Substitutions in a minibinder against a Planococcus MEDS domain-containing protein

The target was a MEDS domain-containing protein from Planococcus.

Target sequence: MNQKMSDFTESLRVLDYAHILYLSEQADLYIENAVTYILNGIRNGDRVLFVENPRIYPQIHKKLQQLLSAEELGLIHYVNNFDFYWRKGNFHPDAILEYFESILGAFAADGRQCRTWGHIEWASQQDIDHKIIEYETEVDRSMPQRKSISVCAYDAPRVSDSLRERLMLCHGYLMEDSSVSAISFLDERKARN

Starting binder sequence: MTLEELLKKFEEIRKEHPEVLKKLEDPVNEEYFLNAYEQYKSIGFGDDEFFDHFIEHLYKKAK

Predicted structure:
Amino acid sequence: MNQKMSDFTESLRVLDYAHILYLSEQADLYIENAVTYILNGIRNGDRVLFVENPRIYPQIHKKLQQLLSAEELGLIHYVNNFDFYWRKGNFHPDAILEYFESILGAFAADGRQCRTWGHIEWASQQDIDHKIIEYETEVDRSMPQRKSISVCAYDAPRVSDSLRERLMLCHGYLMEDSSVSAISFLDERKARN
Amino acid sequence: MTLEELLKKFEEIRKEHPEVLKKLEDPVNEEYFLNAYEQYKSIGFGDDEFFDHFIEHLYKKAK
Repeated sequence: MNQKMSDFTESLRVLDYAHILYLSEQADLYIENAVTYILNGIRNGDRVLFVENPRIYPQIHKKLQQLLSAEELGLIHYVNNFDFYWRKGNFHPDAILEYFESILGAFAADGRQCRTWGHIEWASQQDIDHKIIEYETEVDRSMPQRKSISVCAYDAPRVSDSLRERLMLCHGYLMEDSSVSAISFLDERKARN
Repeated sequence: MTLEELLKKFEEIRKEHPEVLKKLEDPVNEEYFLNAYEQYKSIGFGDDEFFDHFIEHLYKKAK
């Protein structure tokens, strides 16, 4: 387990909200980081929304089965990331946000805090950067009120420098495979938008 | 697989599983199927593995 990542996920227990951008490069580290994040959330008593593709999900789930009881596993709500991000047959921010809200609303009924791990997917859709940013900006805007903690994970090779810069402007933390840091200019970030 | 082969396969799936498609809230058309294929190939699925998974996925959505 990455010690910096373990220390960061432990620190999430005292945050009111966090919007975390994860630019992932190595699959084995991605899996370790997702397991650490989810495990920490469950052991803190949170519900976890886990949005992940069906190739990676079984690998993470298998590790979590070795670490969690059946009752604890029941606090994890898995959604296929194609279903989550492509509900209407395209990457449509309003449709995604509506679905996200419906899931979080159901979680709130039991009084638990929610954490989200979302592996962003837009398939082969072209000219998508502005829609991705529209989505992430609205997620970021809603977090203080919702008091939610979310990791938005991207495959770094699919993220252009331009998209990366814009994503940095709508997240409070940057996570990479072996590091995490606060994005230093949150007020400047919002002024630039 | 070629586009023509994929569309023929989608028609086979529609013919073999008509009841599940009727229960879906959102339409599953050729564009949906083709985009799902590309997404699943991008994460390492083989063709037959995708078809089996896609059919199972439809039944999950229909519940």

All structures and binding changes were predicted by computation, and none was confirmed by measurement.

1. Tyr32→Arg was made in the starting binder, our initial reference, or best design so far. Tyr32, in helix 3, rested against the target's Phe82. The variant was predicted to lose much of its affinity and was dropped. It could not be placed reliably on the target, perhaps because a flexible, charged side chain was a poor substitute for a ring beside Phe82.

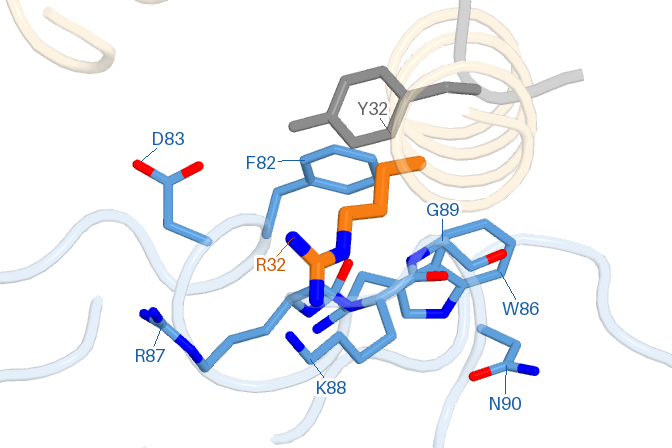
Tyr32→Arg, laid onto the earlier pose near target Phe82 and Trp86, with the old side chain gray, the new one orange and target residues blue. These views use one predicted model apiece and draw its polar contacts as dashes; some don't hold up in repeat predictions, and the text doesn't count them.

2. His57→Asn changed a helix 4 residue that touched the target's Asp83 and hydrogen-bonded to it. The predicted consequence for binding was a gain, and this variant became the reference. Asn57 kept the hydrogen bond without the packing, suggesting that a compact amide was enough to partner the carboxylate.

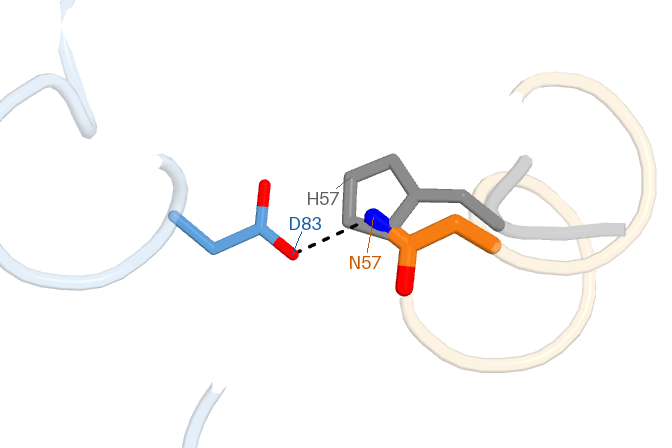
His57→Asn beside target Asp83.

3. His53→Phe, also in helix 4, replaced a ring lying against the target's Pro54. The substitution made the modelled binder more potent and was carried forward. Phe53 met the same proline, whose nonpolar ring probably favored a hydrocarbon face over a polar imidazole.

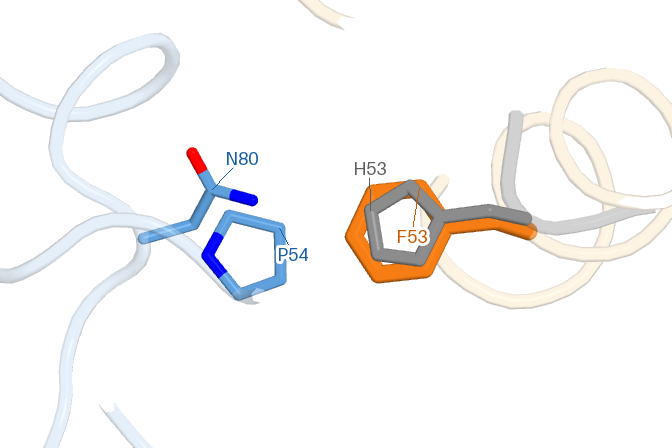
His53→Phe with target Pro54 and Asn80.

4. Asp26→Tyr altered a loop residue that formed salt bridges with the target's Arg87 and Lys88 and leaned on the lysine. The variant was expected to lose affinity, so the reference stood. Tyr26 lay against both residues, and binder Tyr32 reached target Gly89, but this packing apparently did not repay the lost charge pairing.

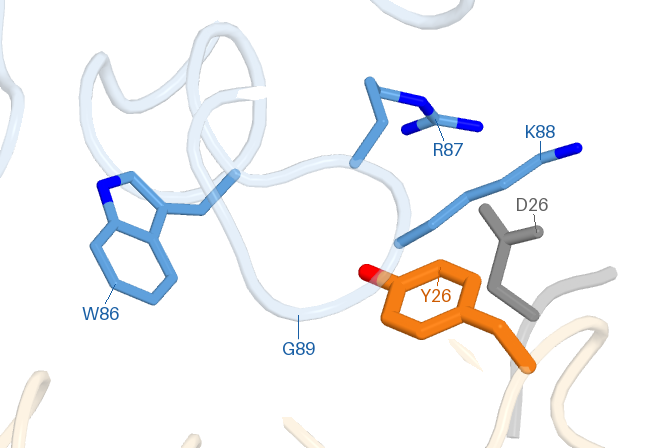
Asp26→Tyr by the target loop from Trp86 to Gly89.

5. Asn35→Ser shortened a helix 3 side chain in contact with the target's Trp86. The computed result was weaker binding, and Asn35 stayed. Serine still touched Trp86, so the contacts alone did not explain the loss.

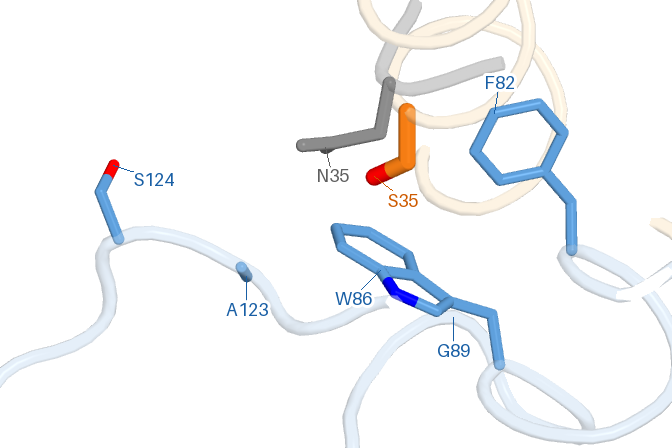
Asn35→Ser among target Trp86, Ala123 and Ser124.

6. Gln39→Phe replaced a helix 3 residue that sat against the target's Phe82 and Glu121 and hydrogen-bonded to the glutamate. This rendered the binder more potent in the prediction, giving a new reference. Phe39 gave up the hydrogen bond, kept both neighbors and added target Asn53. Burying a ring beside Phe82 plausibly outweighed the polar interaction.

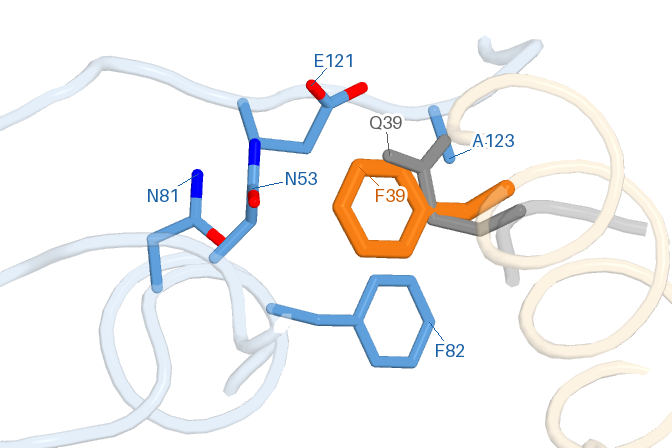
Gln39→Phe with target Asn53, Phe82 and Glu121.

7. Tyr40→Asn exchanged a helix 3 residue that contacted the target's Pro54 and Phe82 and hydrogen-bonded to Asn80. Predicted affinity fell sharply, and the variant was discarded. Asn40 only grazed Pro54 and Phe82, and the binder shifted, its Asp26, Phe39 and Ile43 parting from target Lys88, Asn53 and Pro54, respectively. Tyrosine's long, polar-tipped side chain seemed to brace the wider interface.

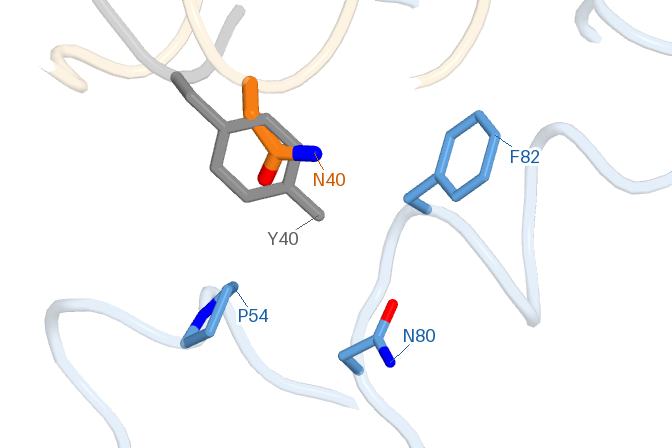
Tyr40→Asn facing target Pro54, Asn80 and Phe82.

8. Ile43→Thr changed a helix 3 residue nestled against the target's Asn53, Pro54 and Arg55. It made little difference to computed binding, and Ile43 was retained. Thr43 hydrogen-bonded to Asn53 and touched target Glu121 in a shifted pose. Binder Asn35 traded target Trp86 for Phe82 and Gly89, and binder Glu38 reached target Ala123, while binder Asp26 and Phe39 left target Lys88 and Asn53. These changes may have cancelled out.

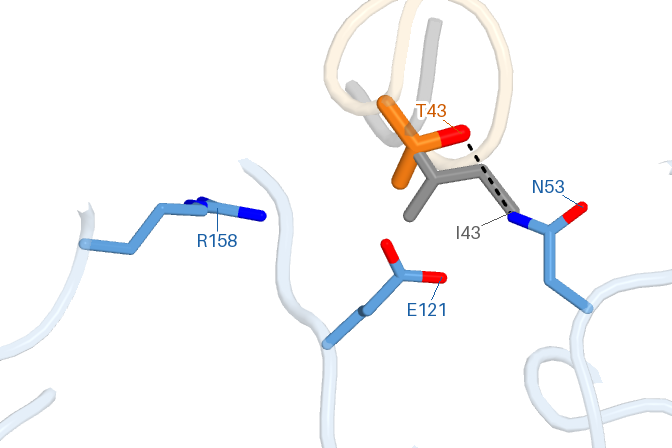
Ile43→Thr near target Asn53, Glu121 and Arg158, with the old binder laid onto the new pose.

9. Asp26→Tyr came up again, now in a reference carrying Phe39, where Asp26 touched the target's Lys88 without any salt bridge. The substitution was predicted to strengthen binding and entered the reference. Tyr26 again lay along target Arg87 and Lys88. With no salt bridges to surrender this time, the added packing was probably a net benefit.

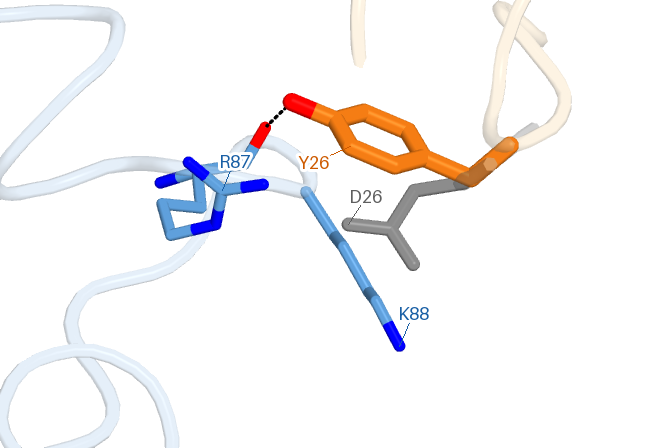
Asp26→Tyr beside target Arg87 and Lys88.

10. Tyr26→Phe removed the hydroxyl from that loop residue, which rested on the target's Arg87 and Lys88. The variant gained predicted affinity and took over as the reference. Phe26 contacted target Lys88 and Gly89, and the binder's Glu25 formed a salt bridge with Lys88. The loop may thus have combined ring packing with charge pairing.

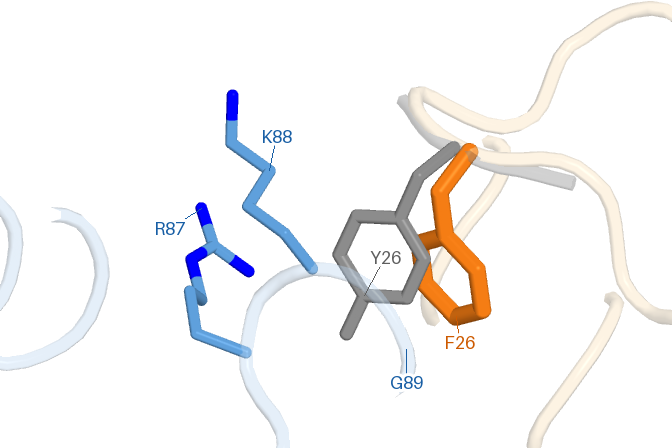
Tyr26→Phe near target Arg87, Lys88 and Gly89, with the old binder laid onto the new pose.

11. Lys61→Leu replaced a helix 4 residue that formed a salt bridge with the target's Asp83. Modelled binding was about the same, and Lys61 remained. Leu61 touched Asp83, while binder Glu38 lost its hydrogen bond to target Ser124. Neither polar interaction appeared decisive, although the new packing may have compensated.

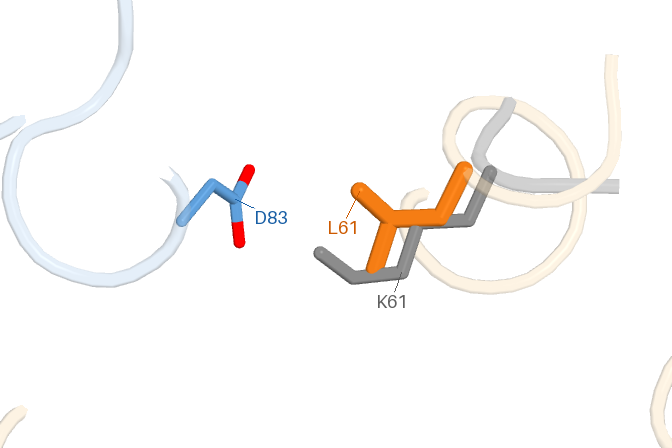
Lys61→Leu next to target Asp83.

12. Asn29→Asp put a charge on a loop position with no lasting target contact. It left the binder about equally potent in the prediction and was not kept. Asp29 also stayed off the target. Elsewhere, binder Tyr32 moved from target Trp86 to Lys88, binder Asn35 hydrogen-bonded to the target's Gly89 backbone, and binder Glu38 met target Ala123. The binder's Glu25 and Phe26 lost their links to Lys88 and Gly89, respectively, in what was apparently an even exchange.

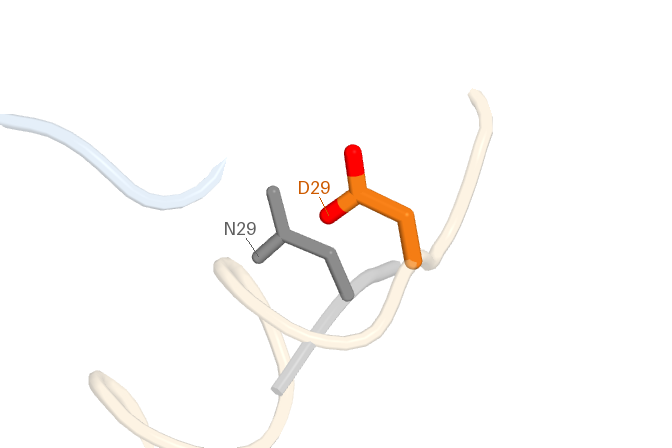
Asn29→Asp, with no target residue near enough to draw.

13. Ala36→Asn enlarged a helix 3 residue tucked against the target's Phe82. The variant was expected to bind less tightly and was set aside. Asn36 still met Phe82, and binder Phe39 reached target Asn53, but binder Tyr40 lost Phe82 and binder Asn57 lost its hydrogen bond to target Asp83. The larger, polar group probably disturbed a close fit.

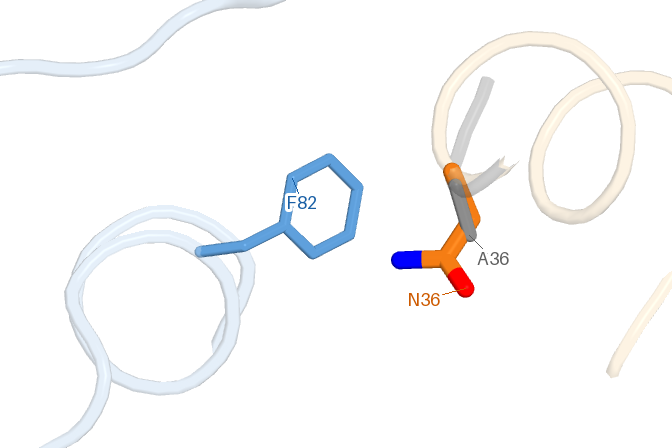
Ala36→Asn against target Phe82.

14. Phe39→Trp enlarged the helix 3 ring that contacted the target's Phe82 and Glu121. The predicted consequence was a large loss of binding, leaving the reference unchanged. Trp39 kept those partners and added target Asn81 and Ala123, but binder Asn35 lost its hydrogen bond to the target's Ser124 backbone. Despite touching more of the target, the indole may have been too bulky for the site.

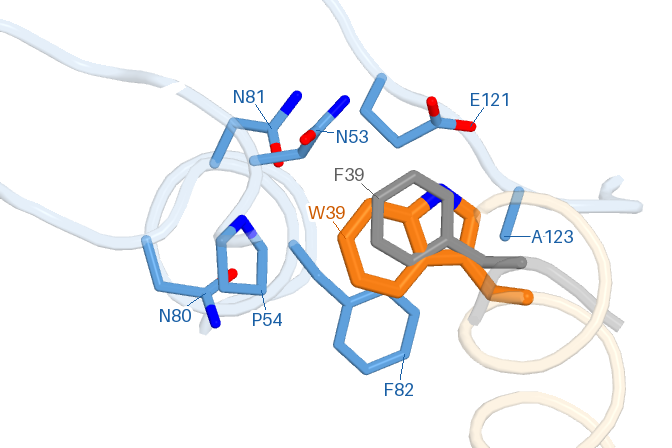
Phe39→Trp among target Asn81, Phe82, Glu121 and Ala123.

15. Phe45→Met changed a loop residue lying against the target's Pro54 and Arg55. The modelled binder was roughly as potent as the reference, which kept Phe45. Met45 made only glancing contact with those residues, suggesting that close packing from this position contributed little.

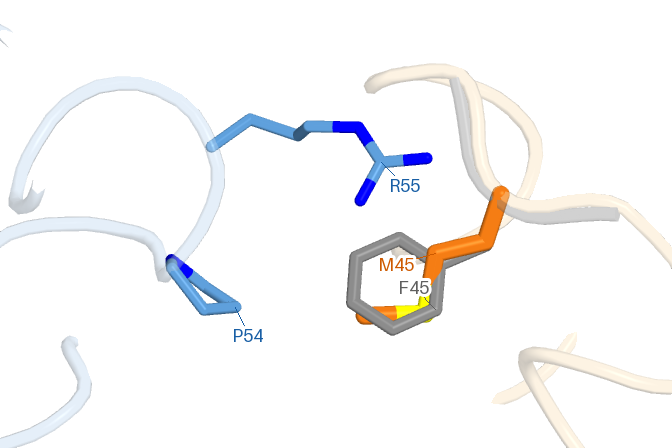
Phe45→Met near target Pro54 and Arg55.

16. Phe39→Leu swapped the helix 3 ring beside the target's Phe82 and Glu121 for a smaller, branched side chain. The variant lost predicted affinity and was not adopted. Leu39 touched the same residues, so the contacts gave no clear reason. Given the glutamine and tryptophan results, a flat ring of moderate size probably filled this space best.

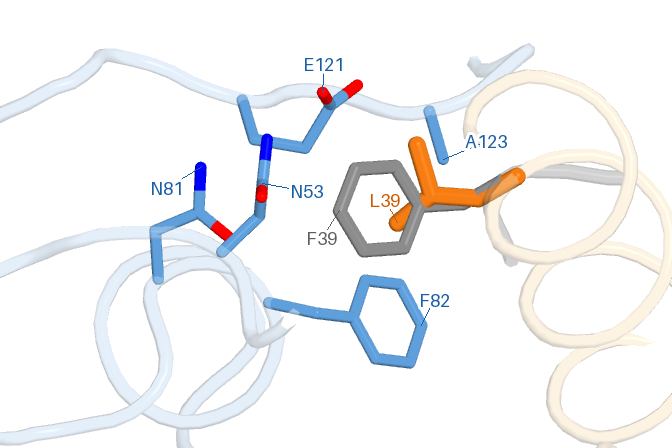
Phe39→Leu with target Phe82 and Glu121.

The best design overall was variant 10, carrying Asp26→Phe + Gln39→Phe + His53→Phe + His57→Asn. It was predicted to bind far better than the starting binder, through a confidently modelled interface.

Final binder sequence: MTLEELLKKFEEIRKEHPEVLKKLEFPVNEEYFLNAYEFYKSIGFGDDEFFDFFIENLYKKAK

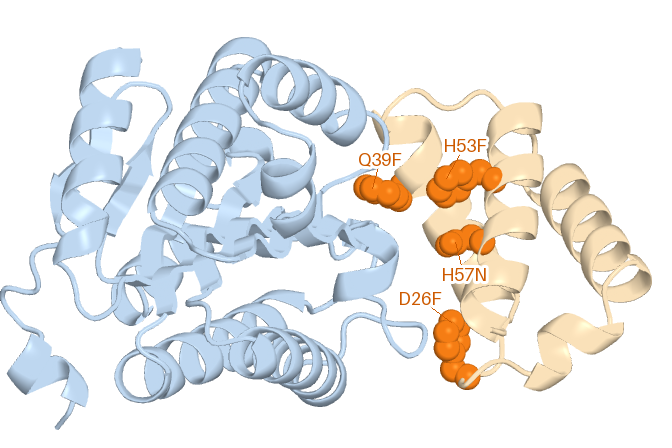
The whole final complex, with the target pale blue, the binder pale orange and side chains that differ from the start as orange spheres.

So what did this target want from a binder? The predictions favored an aromatic face on helix 3 around the target's Phe82: Tyr32, Phe39 and Tyr40, with a small Ala36 among them. Tyr40 also reached target Pro54 and Asn80, and asparagine outperformed serine at binder position 35, by target Trp86. On helix 4, they favored nonpolar Phe53 against target Pro54 and a compact hydrogen-bond donor, Asn57, at target Asp83. In the binder's loop, they favored Phe26 against target Lys88 and Gly89, with acidic Glu25 alongside to pair with target Arg87 and Lys88. Binder positions 29, 43, 45 and 61 each tolerated the one substitution tried.

The predictions argued most strongly against arginine at binder position 32, asparagine at 40 and tryptophan at 39, and also against leucine at 39 and asparagine at 36. A ring at 26 was favored only when it cost no salt bridge, so that choice depended on what the old residue was doing in the design at hand.